Q: The target is Tp0751, from Treponema pallidum.

Target sequence: GSMASHGNAPPAPVGGAAQTHTQPPVQTAMRIALWNRATHGEQGALQHLLAGLWIQTEISPNSGDIHPLLFFDREHAEITFSRASVQEIFLVDSAHTHRKTVSFLTRNTAISSIRRRLEVTFESHAVIHVRAVEDVARLKIGSTSMWDGQYTRYHAGPASAPSPAAA

Starting minibinder: MSSSSSESSILDPILSKFFKNAFRYLERRFPELAYRSSLYSDDDESSREVSKELSRLNRRYRVLSRMWRYFREEQALQ

Co-folded model of the target and the binder:
């Protein structure tokens, strides 16, 4: 049911102090170090950088419903495409890395005959470009252009930081 | 190259609204499917179709919950 949003105790006991507005330097440093390892050819480094939540950068904030999201779940080998109330969940069959690109072959969890090839090219540790290509035999399903574009890695923002020193 | 924190400050309210709306949608959808299920006997295609829809909705709920946990854990680490 309405678990998290419904009368969940605000994390006031935790949130009061833990809701610092500063990004921890350790997490950022770890991502930059991993990025450096990836640019020097370490296998698997880009896939580690992908784990987590990504938001498409091309946005009309006034559109109401608004941001395509990608969630890379390495533990469950799943990639989730979300927009508004729509979610498409794909199982990862394989992944291949070449230079700054990770290519995934995936299958839709609801309709296993629907396949999607996802090409993810890193511009930095926090910015990727995504091209989603449906299997040619199934091009009539979904919009390939809806998911294409630039995505930014979610991390707590300057609302968590005390100032615009967020640079 | 990374335009760091200014975009992140905009994203937190957007993600909060996304999760609120997404969970609210699922909370409405489950009772609707439960009602439709009560209208059919176990032996026809309508019953199978509702059952498949419930299974898909349940997976969406689990995935959404994992995304939500990730979102909250990122905020708590700050």
């Amino acid at each position: 049911g309405s678990m998290a949003s419904h009368g969940n105790a605000p994390p006031a006991p935790v949130g009061g102090a833990a809701q610092t507005h500063t990004q921890p330097p350790v997490q950022t440093a770890m991502r930059i170090a991993l990025w450096n390892r990836a640019t020097h050819g370490e296998q698997g480094a880009l896939q580690h950088l992908l784990a987590g939540l990504w938001i498409q950068t091309e946005i009309s904030p006034n559109s109401g419903d608004i941001h395509p999201l990608l969630f890379f779940d390495r533990e469950h080998a799943e990639i989730t495409f979300s927009r508004a109330s729509v979610q498409e969940i794909f199982l990862v069959d394989s992944a291949h890395t070449h230079r700054k690109t990770v290519s995934f072959l995936t299958r839709n969890t609801a309709i296993s005959s629907i396949r999607r090839r996802l090409e993810v090219t890193f511009e930095s540790h926090a910015v990727i470009h995504v091209r989603a290509v449906e299997d040619v035999a199934r091009l009539k399903i979904g919009s390939t252009s809806m998911w294409d574009g630039q995505y930014t890695r979610y991390h707590a923002g300057p609302a968590s930081a005390p100032s615009p020193a967020a640079a | 190259m990374s335009s760091s924190s200014s975009e992140s400050s905009i994203l937190d309210p957007i993600l909060s609204k996304f999760f609120k709306n997404a969970f609210r949608y699922l909370e409405r959808r489950f009772p609707e499917l439960a009602y439709r299920s009560s209208l059919y006997s176990d032996d026809d295609e309508s019953s199978r179709e509702v059952s498949k829809e419930l299974s898909r909705l349940n997976r969406r709920y689990r995935v959404l919950s994992r995304m939500w946990r990730y979102f909250r854990e990122e905020q708590a680490l700050q």

A: All structures and outcomes here are computed predictions, with nothing measured in the lab.

Q: What does the mutant with S4E, Y25H and E73A do?

A: Predicted affinity is about the same, so the starting design remains the incumbent. Binder positions 4 and 73 have no lasting contact with the target before or after. On helix 1, H25 rests against target S85 as the tyrosine did, one ring standing in for another, although the pose shifts.

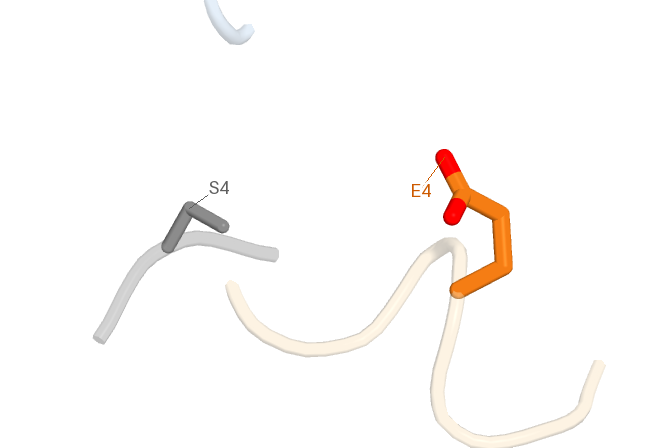
S4E is shown with the old binder laid onto the new pose, the old side chain gray and the new one orange; target residues, blue in close-ups, are too distant to appear. Dashes in these pictures mark polar contacts in a single prediction; only those that persist from model to model count as bonds in the text.

Q: What about L15F, F19T and E27A?

A: The modelled interaction gets much weaker. Binder L15, on helix 1, sits in a hydrophobic patch formed by target L53, I55, L69 and Y154. Phenylalanine loses L53 and I55 as the binder moves, despite adding a backbone hydrogen bond to Y154. Binder T19 gives up a faint contact with target L53, and position 27 stays off the interface. The rigid ring may fit the patch poorly, but its effect is not isolated.

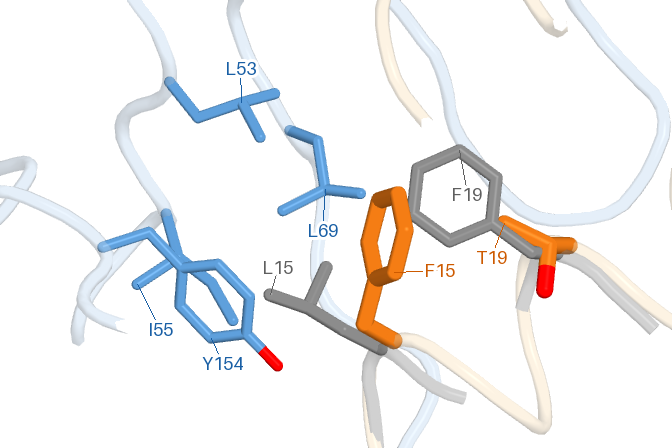
L15F and F19T are shown with target L53, I55, L69 and Y154.

Q: How do L11I, L15A and R60N fare?

A: The predicted effect is strongly negative, and the binder cannot be placed reliably. In the incumbent, L11 lies against target I55, L15 fills the hydrophobic patch, and R60 on helix 2 hydrogen-bonds to the backbone of target S85. Alanine would plausibly leave the patch underfilled, though any of these swaps could contribute.

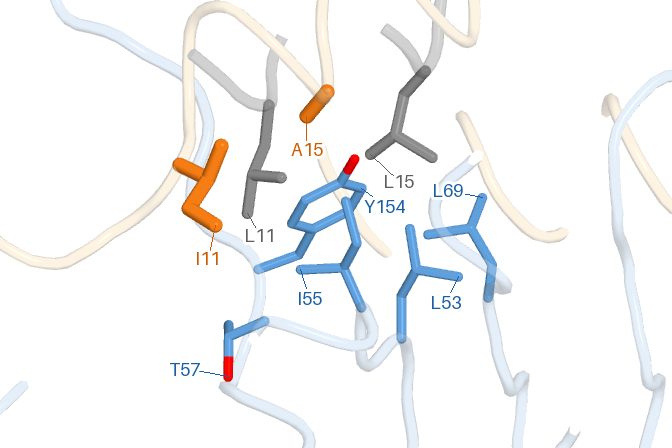
L15A and L11I appear with target L53, I55, T57, L69 and Y154.

Q: And I14T, L15I and R56K?

A: Predicted affinity is far lower. Binder I15 keeps target I55, L69 and Y154 but misses L53. The smaller, more polar T14 only grazes target H67, and K56 loses the arginine's contact with target A110. The pose also shifts. Isoleucine branches closer to the backbone than leucine, so shape may matter at position 15 even when size is unchanged.

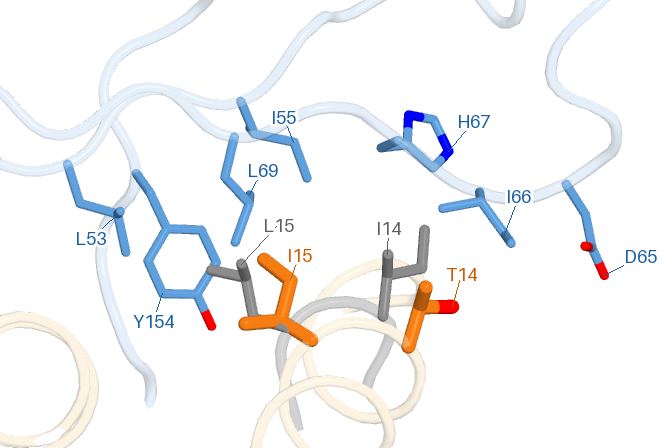
L15I and I14T are drawn with target L53, I55, H67, L69 and Y154 among their neighbours.

Q: What happens with S8T, E27V and M67W?

A: This mutant scores far below the incumbent, and its placement is too uncertain to read new contacts. Beforehand, binder S8 touches target G157, E27 has no stable partner, and M67 on helix 2 lies against target F71. A bulky tryptophan may not fit where flexible methionine does, but that is an inference.

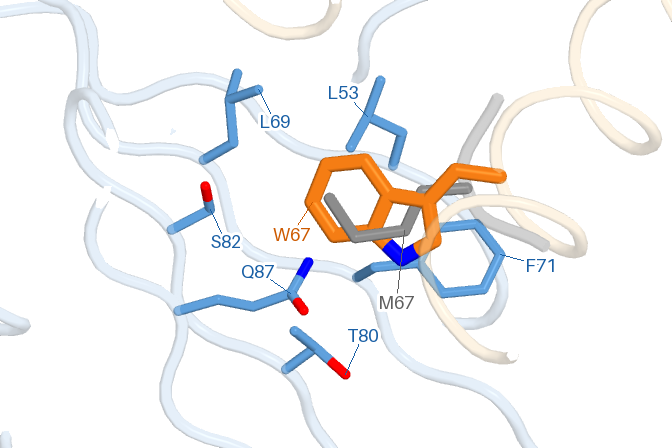
M67W is shown with target L53, L69, F71, T80, S82 and Q87.

Q: What comes of S5I, F18L and R59T?

A: The modelled interaction becomes far weaker, with no dependable pose. Binder S5 has no steady contact to lose. However, F18 normally covers target L69 and S82, while R59 forms a salt bridge with target E78 and lies along I89 and T109. Leucine offers less surface, and threonine has neither arginine's reach nor its charge, so either loss could matter.

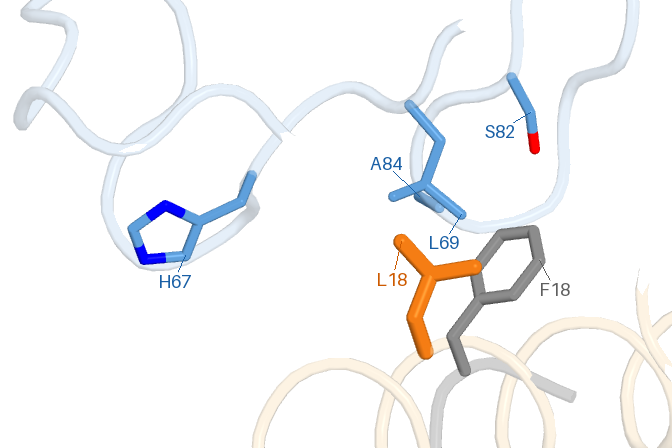
F18L appears with target H67, L69, S82 and A84.

Q: How about S4E, A22M and W68Y?

A: Predicted affinity is higher, and this mutant becomes the incumbent with all three swaps. On helix 1, A22 makes no lasting contact, whereas the longer methionine reaches target S85. Binder positions 4 and 68 remain off the interface. Extra packing against that target loop is the likeliest explanation, though A22M is not tested alone.

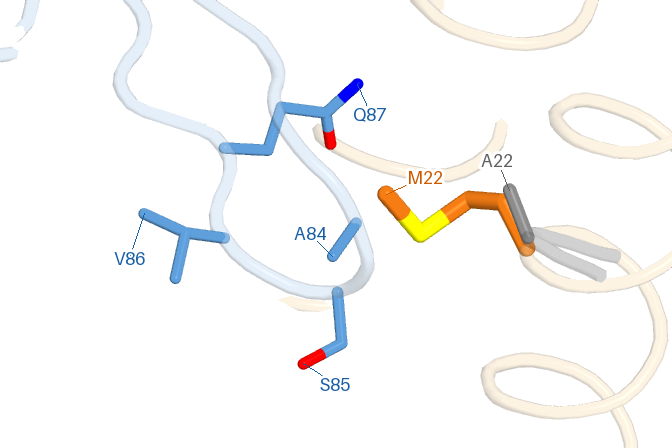
A22M is shown with target A84, S85, V86 and Q87.

Q: What do R60Q, S65Q and E74M do?

A: The predicted effect is neutral, so the incumbent stays. Binder R60 hydrogen-bonds to target Q87 and the S85 backbone; glutamine bonds to the Q87 backbone instead. M74 keeps target Y154 but loses H155, and position 65 has no partner either way. Binder Y70 also loses its hydrogen bond to target R153. Together these changes seem tolerable.

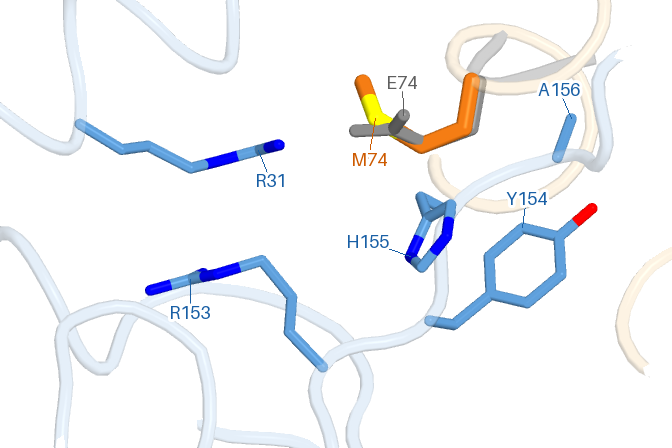
E74M is drawn with target R31, R153, Y154, H155 and A156.

Q: And the mutant with Y25H, R56D and E74V?

A: The modelled interaction gets stronger, and all three swaps are carried forward. Near the end of helix 2, V74 keeps the glutamate's contacts with target Y154 and H155 and adds A156, so a compact nonpolar side chain may suit this loop. Binder H25 touches target S85, which Y25 no longer does in the outgoing incumbent, while D56 scarcely reaches target A110. Other contacts rearrange too, so the credit cannot be assigned to one swap.

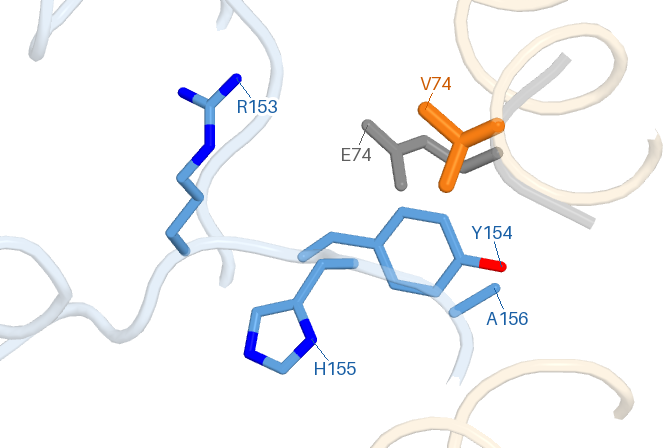
E74V appears with target R153, Y154, H155 and A156.

Q: What is the result of S5D, R36K and V63T?

A: Predicted affinity is essentially unchanged, and the swaps are not kept. On helix 2, threonine is close to valine in shape, preserving contact with target T80 and I89 while adding a hydrogen bond to E78. That bond may only repay the cost of taking a hydroxyl out of water. Binder D5 picks up target T20, and position 36 stays clear.

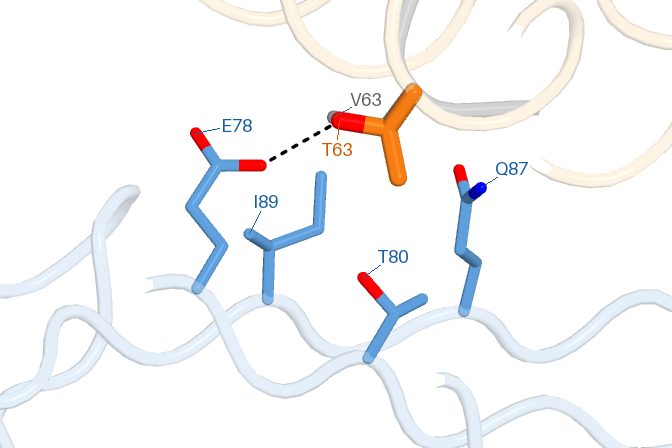
V63T is shown with target E78, T80, Q87 and I89.

Q: How do L11H, I14F and R72K compare?

A: This mutant scores above the incumbent and replaces it. Binder I14 has no steady contact by this stage, but phenylalanine reaches target I66, H67 and L69. H11 settles against target I55, which leucine only brushed, and in the shifted pose binder L15 regains target L53 and I55. Position 72 remains uninvolved. The aromatic ring plausibly extends helix 1's hydrophobic face, perhaps with help from H11.

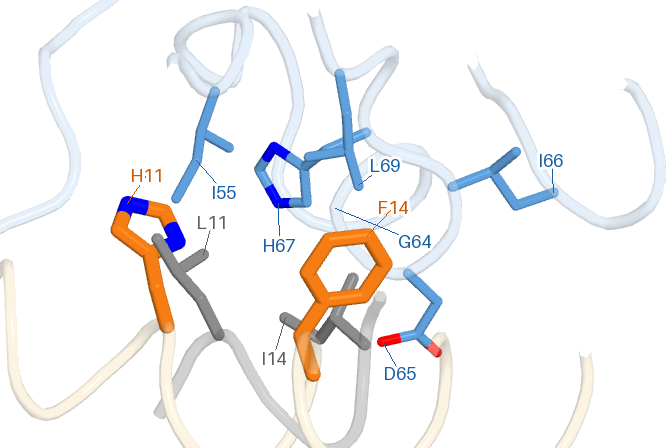
I14F and L11H are drawn with target I55, G64, D65, I66, H67 and L69.

Q: What about H25S, L64A and M67R?

A: The predicted effect is large and negative, and no trustworthy pose emerges. In the incumbent, H25 meets target S85, L64 grazes target Q87, and M67 rests on target F71. Arginine would bring a charge to a largely nonpolar spot. The earlier M67W mutant also lacks a reliable pose, which suggests a selective position, although both carry other swaps.

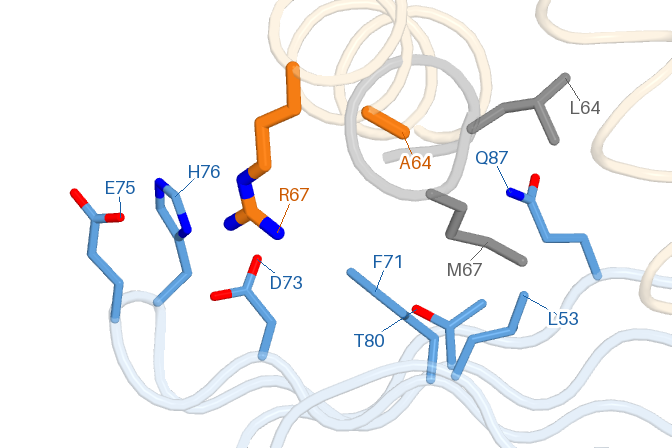
M67R and L64A, laid onto the incumbent's pose, appear with target L53, F71, D73, E75, H76, T80 and Q87.

Q: Where do E27L, R60K and F71Y lead?

A: Predicted affinity is lower. Binder K60 lies against target Q87 and I89 but lacks both hydrogen bonds that R60 makes with Q87. Binder Y71 gains a hydrogen bond to target Y154, and position 27 still has no partner. As the pose shifts, helix 1 loses contacts with target H155, I55 and L53. These losses may outweigh the new bond.

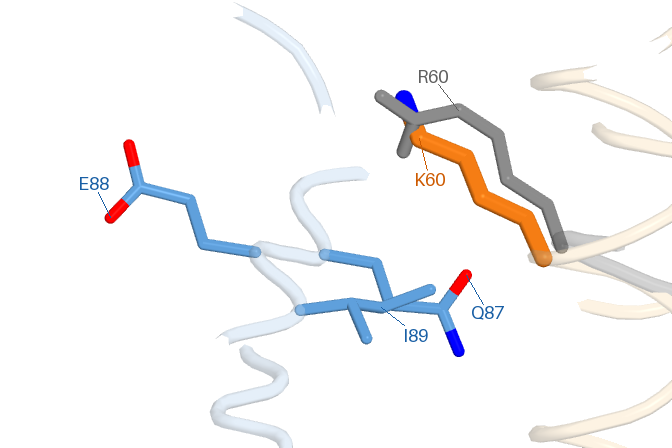
R60K is shown with target Q87, E88 and I89.

Q: And F14M, R60I and V63S?

A: The modelled interaction gets weaker. Binder M14 keeps target H67 but loses I66 and L69. I60 still touches target Q87, without the hydrogen bonds. S63 hydrogen-bonds to target T80 but gives up valine's packing against T80 and I89. Each swap removes something, so the cost may be shared.

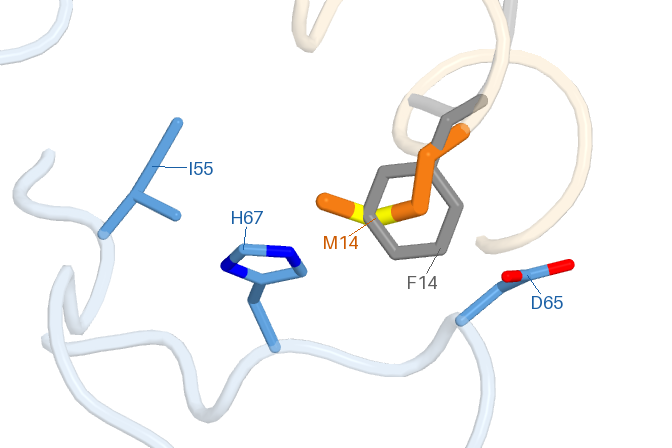
F14M appears with target I55, D65 and H67, with the old binder laid onto the new pose.

Q: What happens with S9P, L15A and F18Q?

A: The mutant scores far below the incumbent. Binder A15 retains only target Y154 from the hydrophobic patch, and Q18 leaves target L69 and S82 for I66. The binder shifts, bringing its F19 onto target L53 and L69 while S8 and D12 lose their hydrogen bonds. Lost nonpolar bulk is a likely cause, and P9, though off the interface, could also distort helix 1.

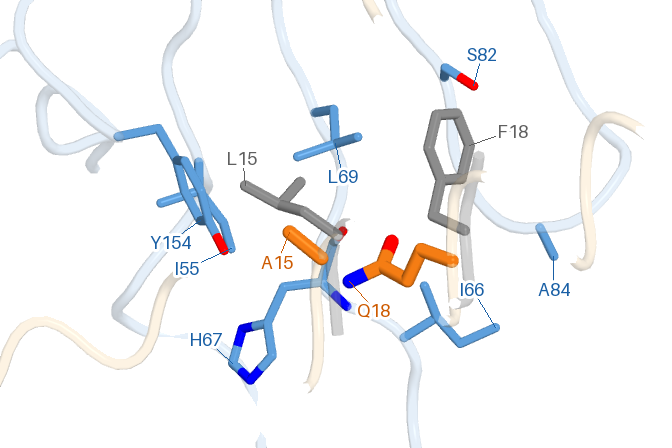
F18Q and L15A are drawn with target I55, I66, H67, L69, S82, A84 and Y154.

Q: How does L15F fare with F18Q and R69A?

A: Predicted affinity is much lower. In an altered pose, binder F15 touches target I55, H67 and L69 but loses L53 and Y154. Q18 hydrogen-bonds to the backbone of target H67, which apparently does not replace the ring's packing. Binder position 69 has no contact in either form. Both mutants containing L15F lose that residue's contact with target L53, consistent with a mismatch in shape.

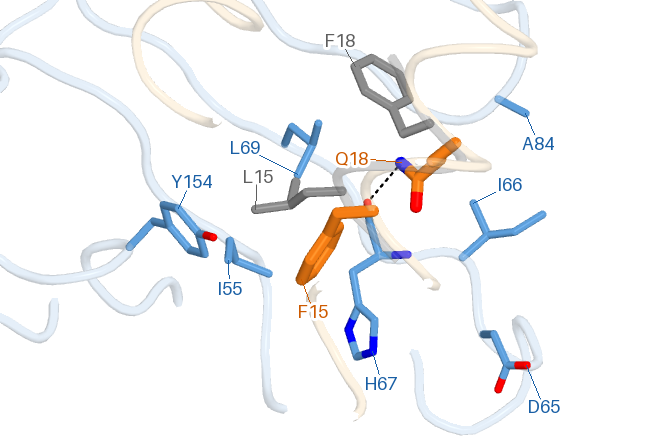
L15F and F18Q appear with target I55, I66, H67, L69 and Y154 among their neighbours.

Q: What do L15W, Y61L and Q78K do?

A: The predicted effect is negative, so the incumbent stays. Binder W15 keeps all of leucine's partners and adds target W54, K78 rests against target A156, and position 61 stays off the interface. The contacts do not explain the drop. The pose shifts, so accommodating the large ring may carry a cost.

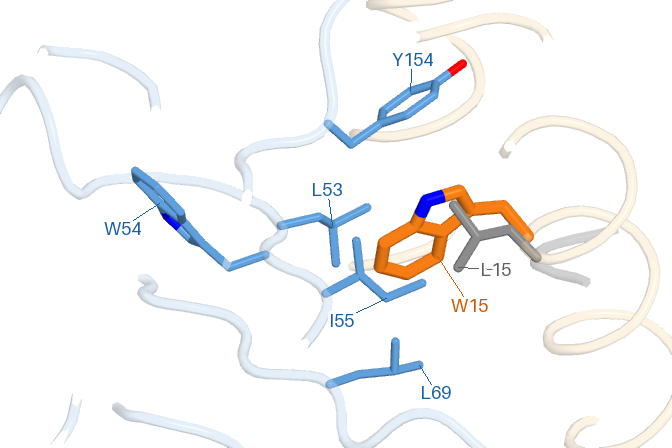
L15W is shown with target L53, W54, I55, L69 and Y154.

Q: Which design is best overall?

A: It is the incumbent established by L11H, I14F and R72K, which also carries S4E, A22M, W68Y, Y25H, R56D and E74V. Its predicted affinity is far higher than the starting design's, and its interface is modelled with confidence.

Final sequence: MSSESSESSIHDPFLSKFFKNMFRHLERRFPELAYRSSLYSDDDESSREVSKELSDLNRRYRVLSRMYRYFKEVQALQ

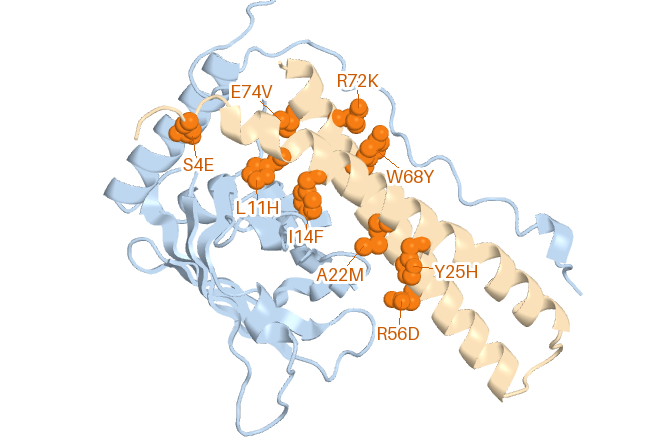
The whole final complex is shown with the target pale blue, the binder pale orange and the side chains that differ from the start as orange spheres.

Q: What does this target want from a binder?

A: The predictions favor a closely fitted hydrophobic face on helix 1. Leucine at binder position 15 covers target L53, I55, L69 and Y154, and every mutant replacing it scores lower, though always with other swaps present. Phenylalanines at 14 and 18 extend that face over target I66, H67, L69 and S82. Around it, binder S8 and D12 hydrogen-bond to target H155 and Y154 respectively, H11 meets target I55, and M22 and H25 reach target S85.

On helix 2, the favored design has long, positive side chains facing the target's acids: R59 pairs with target E78, and R66 with target D73 and E78. Position 60 appears to prefer a residue that hydrogen-bonds to target Q87, such as arginine or glutamine, and position 63 accepts valine or the similarly shaped threonine. Binder M67 and Y70 cover target F71, while binder F71 and the compact V74 lie against target Y154.

The predictions argue against shrinking, enlarging or rebranching binder L15, removing the rings at 14 and 18, or putting great bulk or charge at 67. They also suggest that a new hydrogen bond is poor compensation for lost nonpolar packing on this surface.